# A minibinder on the loops of CheD

The surface covered by this binder was made mostly of loops on an archaeal CheD, a glutamine deamidase that acts on chemoreceptors. It included a pair of adjacent phenylalanines, a glycine-rich stretch of backbone and a basic patch to one side. The 67-residue binder met it with a β-sheet and a helix. All structures and binding outcomes here came from prediction, and none was measured.

Target sequence: MDRIIKPNLKGELVIKIGHYALINLTSNKLNSSKFAIYGLGSCIALILQDKLKKIYGISHILLPSFNPLKNTPPIRYPHKYADLSIKDLLEKLLSHGAKLRNIKAIIVGGAIFFQKSNERNQNLEMVEKILKSFQIDIEKRDVGGILGRNVIYNTEDNSVWVKKTGQIRYKKI

Starting binder: MDVLVRVEVYYDDEGIRLADVYILDPDTGRLIFRFIPYVDEETEREIVEEYGGERVGPNVWVFRRRL

Structure prediction before any mutation:
Amino acid sequence: MDRIIKPNLKGELVIKIGHYALINLTSNKLNSSKFAIYGLGSCIALILQDKLKKIYGISHILLPSFNPLKNTPPIRYPHKYADLSIKDLLEKLLSHGAKLRNIKAIIVGGAIFFQKSNERNQNLEMVEKILKSFQIDIEKRDVGGILGRNVIYNTEDNSVWVKKTGQIRYKKI
Amino acid sequence: MDVLVRVEVYYDDEGIRLADVYILDPDTGRLIFRFIPYVDEETEREIVEEYGGERVGPNVWVFRRRL
């Protein structure tokens, strides 16, 4: 963590591709309760929540898995990859006192804009596979289709809001 | 809705091939939405065959689509 993320003009902490945030309301001092992910196409916004311990994580996933034969080392942004992101985010939640049995997931994104050349969103499939392997329930999902998505996660009330291509307003999911 | 789509292919700081997609109002050029879909080599064929798209730069494609 070699930089401080400041809120944008709307008061949002923006999570860029391959970035993440760990939110521990018992110890962390944050400039905002709102986290935003913009421009989700094939990417997945992953939220892991332990609501009892008030420890949350959010990441912006680009690719299903790291492959050292296809991806260039070094790995500066492990959260670009679903397999590395879920492992790292979960380990961080647990190290701060979260309990695996409490953790629920929210996933947003995974669109297929170019449907003729692409039949499946491999990010979505990998995220769902890995979450299932940890027995982590997906509490809310807004995934698939052809439209891009912007996401707001508000940690004050654990609400998730999604705005799709062409929509005027965010809608709570 | 009818839109103008601009696709710009680029490589990020780790060498990962990405595409920015801009969804534009076809009459005004106003940006409606920007996002990053998955694209591969077969996507260029889809752009041409399904949407009659044109290559307007080395890594830039433009076409119309109804969403």
């Amino acid at each position: 963590m070699d930089r401080i993320i400041k809120p944008n003009l709307k008061g949002e902490l923006v999570i860029k591709i391959g970035h993440y945030a760990l939110i521990n309301l018992t110890s962390n001092k944050l400039n905002s309760s709102k986290f935003a992910i913009y421009g989700l196409g094939s990417c997945i916004a992953l939220i892991l929540q332990d609501k009892l311990k008030k420890i949350y994580g959010i990441s912006h996933i680009l690719l299903p898995s790291f492959n050292p034969l296809k991806n260039t080392p070094p790995i500066r942004y492990p959260h670009k990859y679903a397999d590395l992101s879920i492992k790292d985010l979960l380990e961080k939640l647990l190290s701060h006192g979260a309990k695996l049995r409490n953790i629920k997931a929210i996933i947003v994104g995974g669109a297929i804009f170019f449907q003729k050349s692409n039949e499946r969103n491999q990010n979505l499939e990998m995220v769902e596979k890995i979450l299932k392997s940890f027995q982590i329930d997906i509490e809310k999902r807004d995934v698939g289709g052809i439209l891009g998505r912007n996401v707001i996660y508000n940690t004050e009330d654990n609400s998730v809001w999604v705005k799709k291509t062409g929509q005027i307003r965010y809608k709570k999911i | 809705m009818d839109v103008l789509v601009r696709v710009e292919v680029y490589y990020d700081d780790e060498g990962i091939r990405l595409a920015d997609v801009y969804i534009l109002d076809p009459d005004t050029g106003r940006l409606i939405f920007r996002f990053i879909p998955y694209v591969d080599e077969e996507t260029e064929r889809e752009i041409v065959e399904e949407y009659g798209g044109e290559r307007v730069g080395p890594n830039v494609w433009v076409f119309r689509r109804r969403l």

In the starting model, the binder's third strand ran along the target's Gly39 to Ser42, its sheet and helix enclosed the target's Phe113 and Phe114, and an acidic turn faced the target's Arg76 and Lys80. Each trial mutated the reference, meaning the best binder so far, and was compared with it.

## The acidic turn, the helix and the C terminus

In trial 1, the model suggested that p.Asp13Glu left affinity about where it was. In the binder's turn, Asp13 had formed salt bridges with the target's Arg76 and Lys80. The longer glutamate hydrogen-bonded to the target's Tyr77 instead, apparently an even exchange, and the starting design remained the reference.

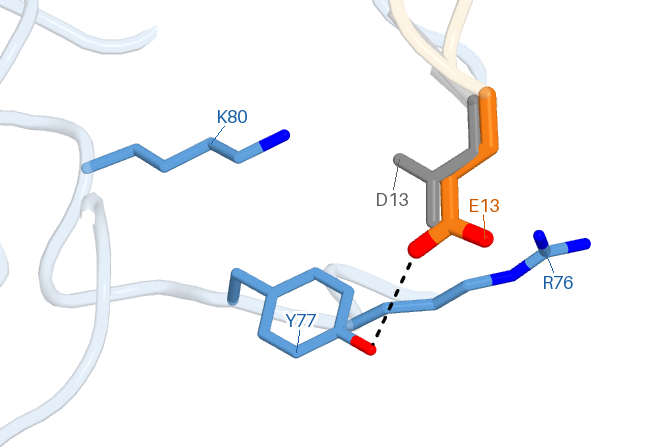
The p.Asp13Glu site with the target's Arg76, Tyr77 and Lys80, showing the old side chain in gray, the new one in orange and target residues in blue. In every panel, a dashed line is a polar contact in that particular model; some don't hold up in repeat predictions, and the text doesn't count them.

Trial 2, p.Glu46Arg/p.Tyr51Phe, seemed binding-neutral in the prediction. On the binder's helix, Glu46 had hydrogen-bonded to the target's backbone from Gln115 to Ser117. Arginine turned to the target's Phe114 backbone and Glu119, while binder Phe51 reached the target's Phe114, where tyrosine had made no consistent contact. Gains and losses may have cancelled, and neither mutation was kept.

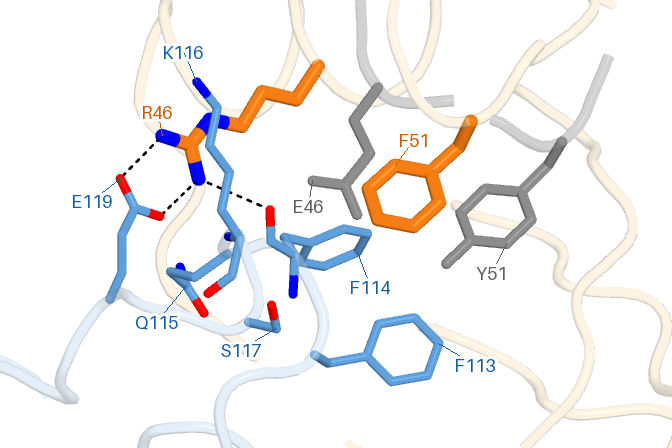
The p.Glu46Arg/p.Tyr51Phe sites with the target's Phe114, Lys116, Ser117 and Glu119.

With p.Leu67Val in trial 3, the predicted association deteriorated. The binder's C-terminal leucine had rested against the target's Leu147, and valine touched both that residue and Ile146, so local contacts did not explain the decline. Farther away, binder Ile36 lost its backbone hydrogen bond to the target's Ser42. Leucine stayed.

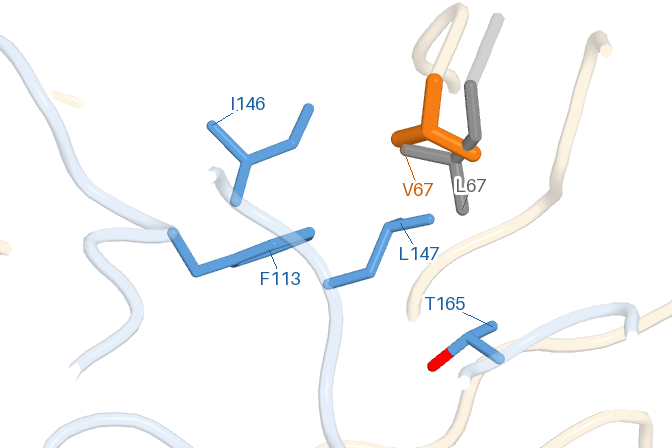
The p.Leu67Val site with the target's Ile146 and Leu147.

Introduced in trial 4, p.Glu50Gln impaired modelled binding and was dropped. Glu50, on the binder's helix, had lain along the target's Lys116 and formed a salt bridge with it. Glutamine, similar in size but neutral, only grazed the lysine, which suggested that the charge had helped hold this flank.

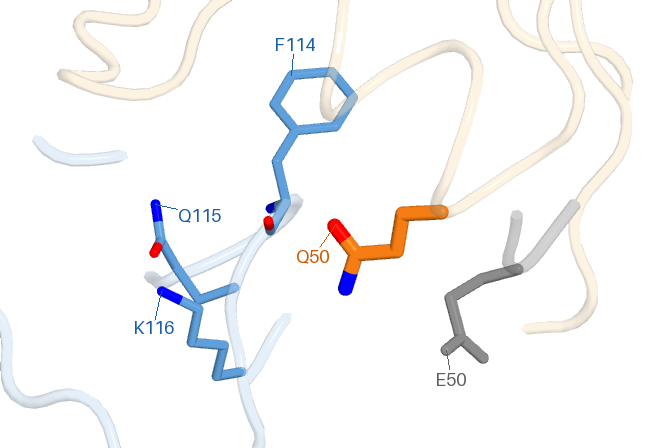
The p.Glu50Gln site with the target's Gln115 and Lys116.

For trial 5, the model suggested that p.Asp13Glu/p.Thr43Ile raised affinity, and both mutations entered the reference. Binder Glu13 kept a salt bridge to the target's Arg76. On the helix, isoleucine gave up threonine's hydrogen bond to the target's Ser117 but stayed against Phe114, a ring that binder Val7, Ala19 and Val21 now also reached. Since p.Asp13Glu alone had been neutral, the likelier contributor was Ile43, perhaps by giving the ring a more hydrophobic seat.

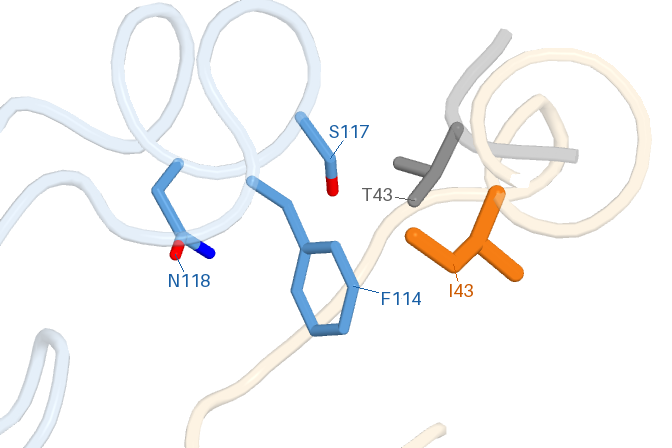
The p.Thr43Ile site with the target's Phe114, Ser117 and Asn118.

Trial 6, p.Glu42Met/p.Leu67Gln, seemed to hurt predicted binding badly and was discarded. The binder's loop residue Glu42 had only brushed the target's Arg120, and methionine found no lasting partner. At the C terminus, glutamine loosened the contact with the target's Leu147. A polar amide would suit that greasy spot poorly, but the two effects could not be separated.

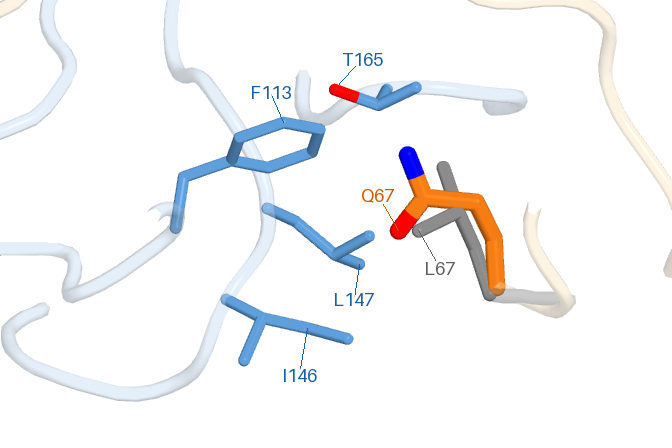
The p.Leu67Gln site with the target's Phe113, Ile146, Leu147 and Thr165.

With p.Glu14Asp in trial 7, the modelled association held, and the reference was unchanged. The shorter acid in the binder's turn kept the salt bridge to the target's Lys80 and added one to Arg76. The extra pairing brought no clear benefit, perhaps because exposed charges already interact well with water.

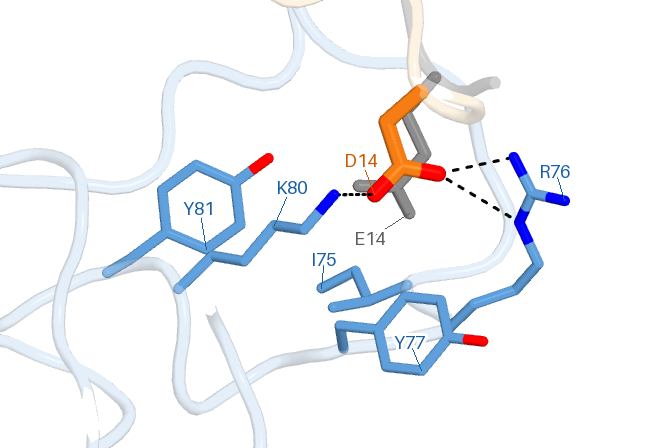
The p.Glu14Asp site with the target's Arg76, Tyr77 and Lys80.

## The sheet and its surroundings

In trial 8, p.Asp12Thr/p.Tyr38Phe severely impaired computed binding and was set aside. Threonine, on the binder's first strand, lost the aspartate's salt bridge to the target's Lys80. On the third strand, Tyr38 had contacted the target's Leu62, Leu63 and Asn121 and made backbone hydrogen bonds to Ser42 and Asn118, whereas phenylalanine made only glancing contacts. Either loss could have been responsible.

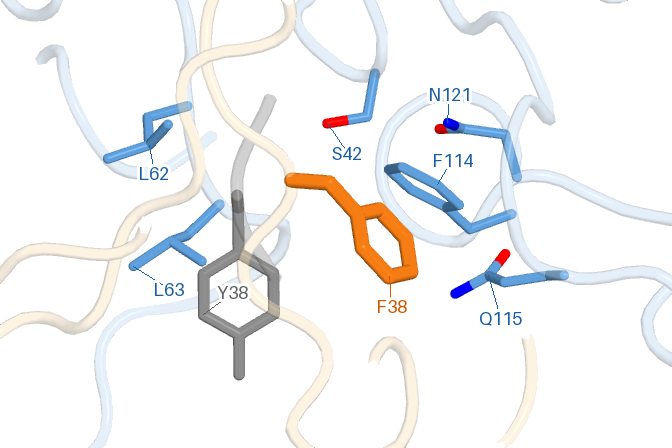
The p.Tyr38Phe site with the target's Ser42, Leu62, Leu63 and Asn121.

The model suggested that trial 9, p.Ala19Val/p.Phe63Tyr, left affinity lower, so neither mutation was retained. Ala19 and Phe63, on the binder's second and fifth strands, had both touched the target's Phe114. Valine lost that contact and tyrosine scarcely made it. The pocket may have had little room for added bulk or a hydroxyl.

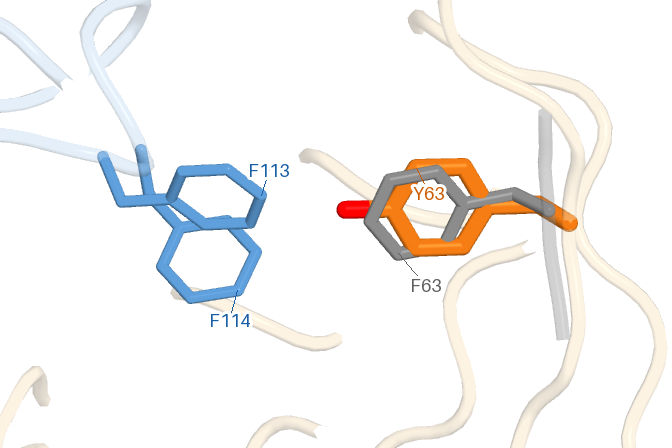
The p.Phe63Tyr site with the target's Phe113 and Phe114.

Trial 10, p.Asp12Asn/p.Arg34Met, seemed to hurt modelled binding greatly and was rejected. Binder Asn12 lost the salt bridge to the target's Lys80, while third-strand position 34 only skimmed the target's Gly39 with either side chain. Both trials that neutralized Asp12 had now fared very poorly, hinting that its charge mattered, although each carried another mutation.

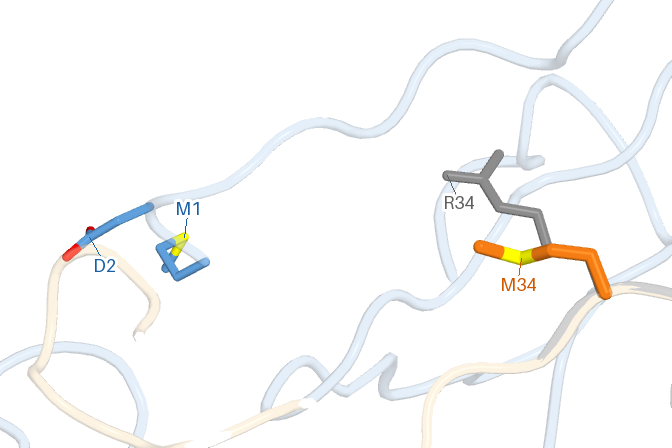
The p.Arg34Met site with the target's Met1 and Asp2.

With p.Glu46Arg alone in trial 11, the predicted association weakened, and glutamate stayed. Arginine on the binder's helix again paired with the target's Glu119, but gave up the hydrogen bonds to the backbone from Gln115 to Ser117. A carboxylate can accept bonds from backbone amides, which arginine's side chain cannot. The neutral result in trial 2 may have reflected the accompanying Phe51 or the different reference.

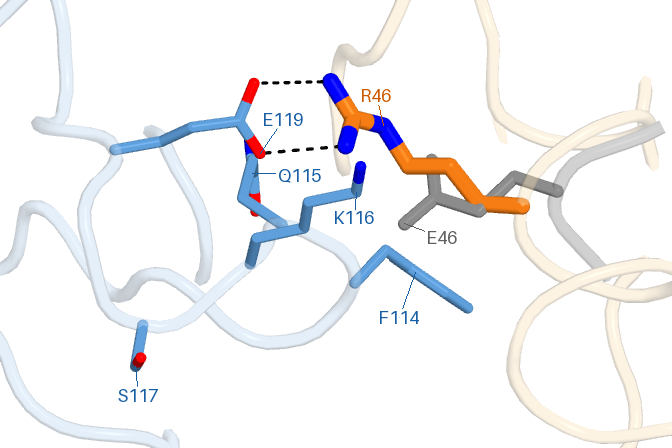
The p.Glu46Arg site with the target's Gln115, Lys116, Ser117 and Glu119.

In trial 12, p.Phe33Leu/p.Ile43Val impaired predicted binding and was not adopted. The binder's third-strand Phe33 had spanned the target's Gly148, Arg149, Asn150, Lys164 and Thr165, of which leucine reached only Gly148 and Thr165. On the helix, Val43 still touched the target's Phe114. A flat ring plausibly covered its patch better, though both side chains had shrunk together.

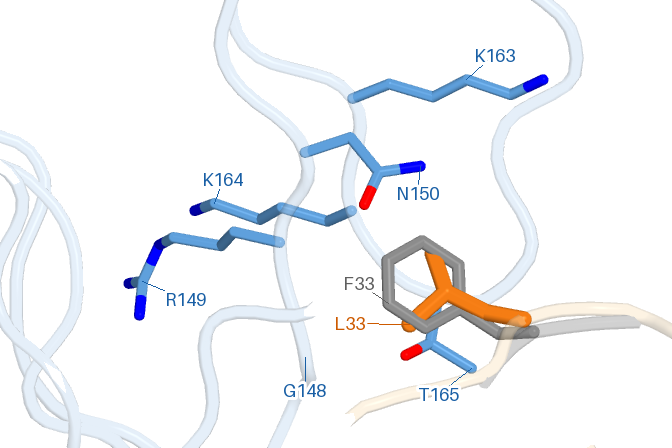
The p.Phe33Leu site with the target's Gly148, Arg149, Asn150, Lys164 and Thr165.

## The third strand and its neighbours

For trial 13, the model suggested that p.Tyr38Leu/p.Tyr51Glu left affinity far lower, and the reference stood. Binder Leu38 kept contact with the target's Ser42 and Leu63 but lost Leu62, Asn118 and Asn121. On the binder's helix, Tyr51 had hydrogen-bonded in this reference to the backbone of the target's Phe113 and Gln115. Glutamate made no stable contact, so the pair loosened two parts of the interface.

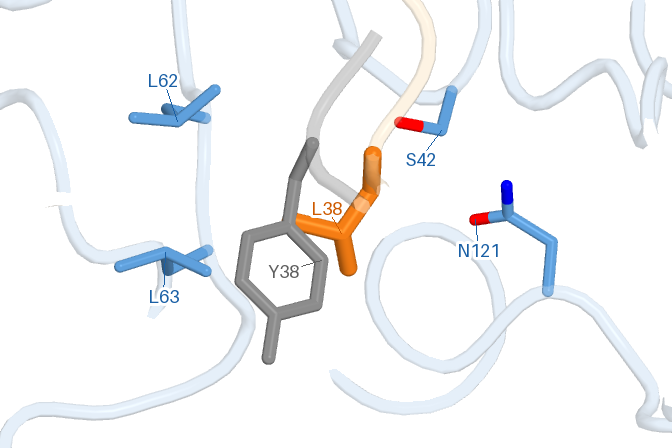
The p.Tyr38Leu site with the target's Ser42, Leu62, Leu63 and Asn121.

Trial 14, p.Tyr10Arg, seemed to hurt computed binding and was dropped. Neither side chain at this position on the binder's first strand engaged the target consistently, so direct contacts offered no explanation. Binder Ala19, Val21 and Phe35 each lost a target contact, possibly through a shift in the sheet.

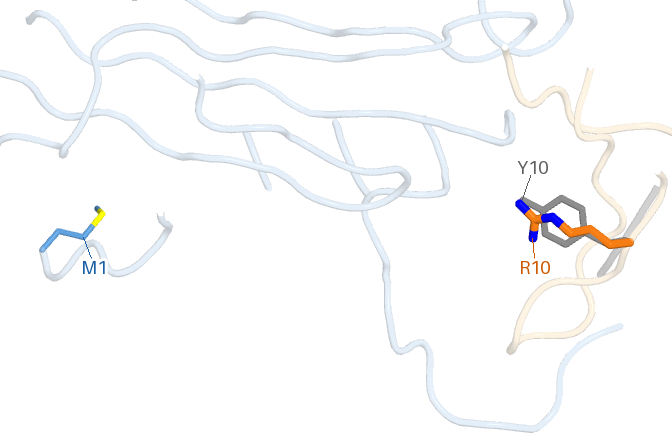
The p.Tyr10Arg site with the target's Met1.

With p.Glu14Asp/p.Tyr38Leu in trial 15, the modelled association deteriorated, and neither was kept. Binder Asp14 again bridged the target's Arg76 and Lys80, while Leu38 kept only its backbone bond to the target's Ser42. Because p.Glu14Asp alone had been neutral, losing the tyrosine was the probable cost. The steeper fall in trial 13 suggested that p.Tyr51Glu had added a penalty there.

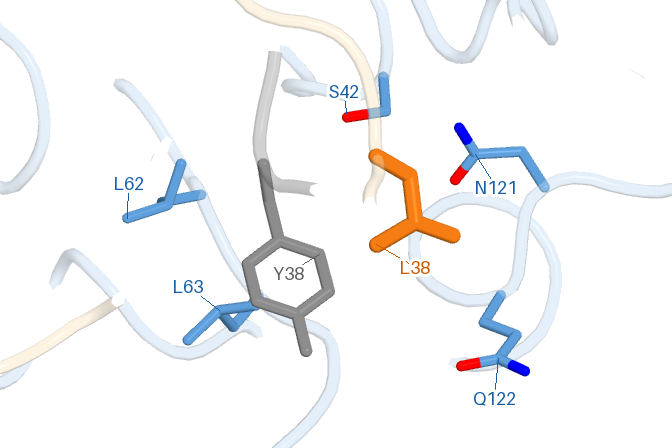
The p.Tyr38Leu site with the target's Ser42, Leu62, Leu63, Asn121 and Gln122.

In trial 16, p.Glu14Ser/p.Asp40Gln impaired predicted binding and was discarded. Serine in the binder's turn lost the salt bridge to the target's Lys80. In the loop after the third strand, glutamine lost Asp40's hydrogen bonds to the target's Ser117 and its salt bridge to Arg120. Removing either acid could have accounted for the decline.

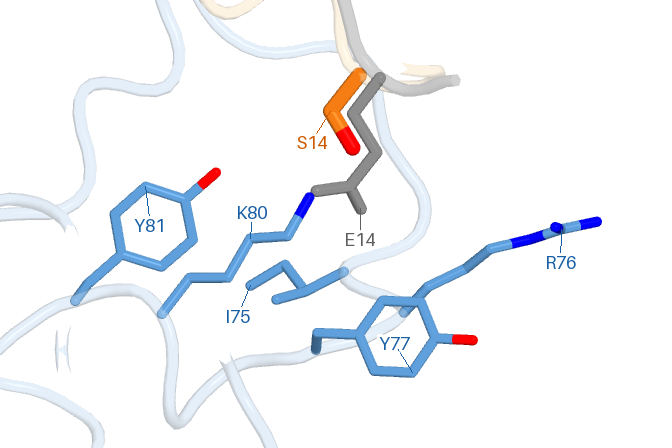
The p.Glu14Ser site with the target's Arg76, Tyr77 and Lys80.

For trial 17, the model suggested that p.Pro37His raised affinity, and it became the new reference. In the binder's third strand, proline had touched the target's Phe114. Histidine also reached the target's Gly41, Ser42 and Phe113, and hydrogen-bonded to the backbone of Ala111 and Phe113. Next door, binder Ile36 regained backbone bonds to the target's Gly41 and Ser42. The imidazole probably filled the space between these loops while satisfying their polar groups, and removing proline may also have eased strand pairing.

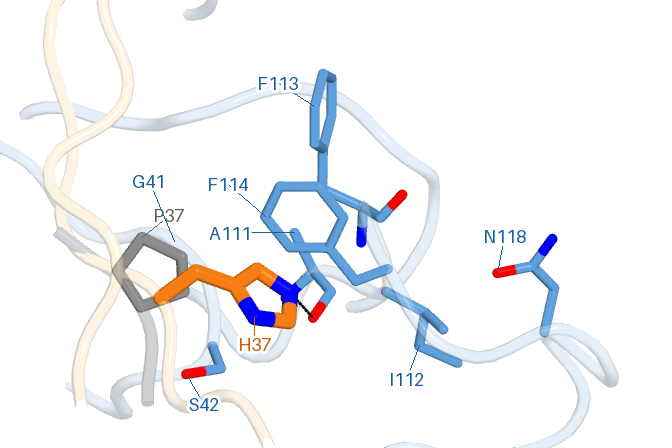
The p.Pro37His site with the target's Gly41, Ser42, Ala111, Phe113 and Phe114.

## The interface as a whole

The best design carried p.Asp13Glu/p.Pro37His/p.Thr43Ile. It was predicted to bind better than the starting design, with a confidently modelled interface.

Final binder: MDVLVRVEVYYDEEGIRLADVYILDPDTGRLIFRFIHYVDEEIEREIVEEYGGERVGPNVWVFRRRL

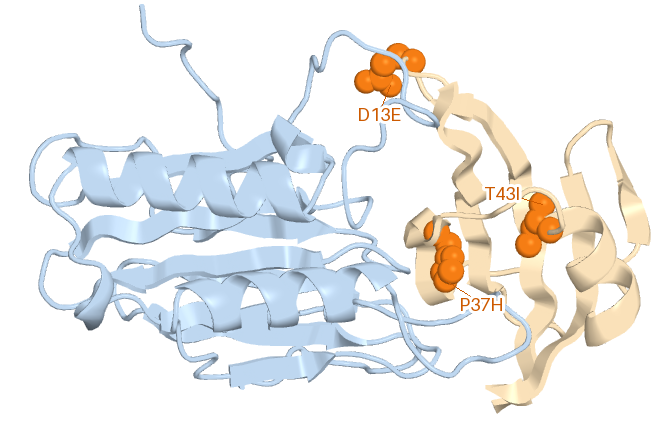
The final complex, with the target in pale blue, the binder in pale orange and the side chains that differ from the start as orange spheres.

The predictions favored a close hydrophobic enclosure for the target's Phe113 and Phe114, including binder Ala19, Val21, Ile43 and Phe63. Beside it, they favored backbone pairing between binder Ile36 and the target's glycine-rich loop, with histidine at 37 supplying both packing and hydrogen bonds. Tyrosine was preferred at binder position 38 and leucine at 67, while support for Phe33 and Tyr51 came from paired mutations.

Around this core, the models favored acids at binder positions 12 to 14, facing the target's Arg76 and Lys80, with either length tolerated at 13 and 14. They also preferred glutamate at 46 and 50, along the target's Lys116 loop. The changes to avoid, on these predictions, were neutralizing or reversing those charges, crowding the Phe114 pocket, trimming the aromatic side chains, and assuming that a residue such as binder Tyr10 was free to change because it made no direct contact.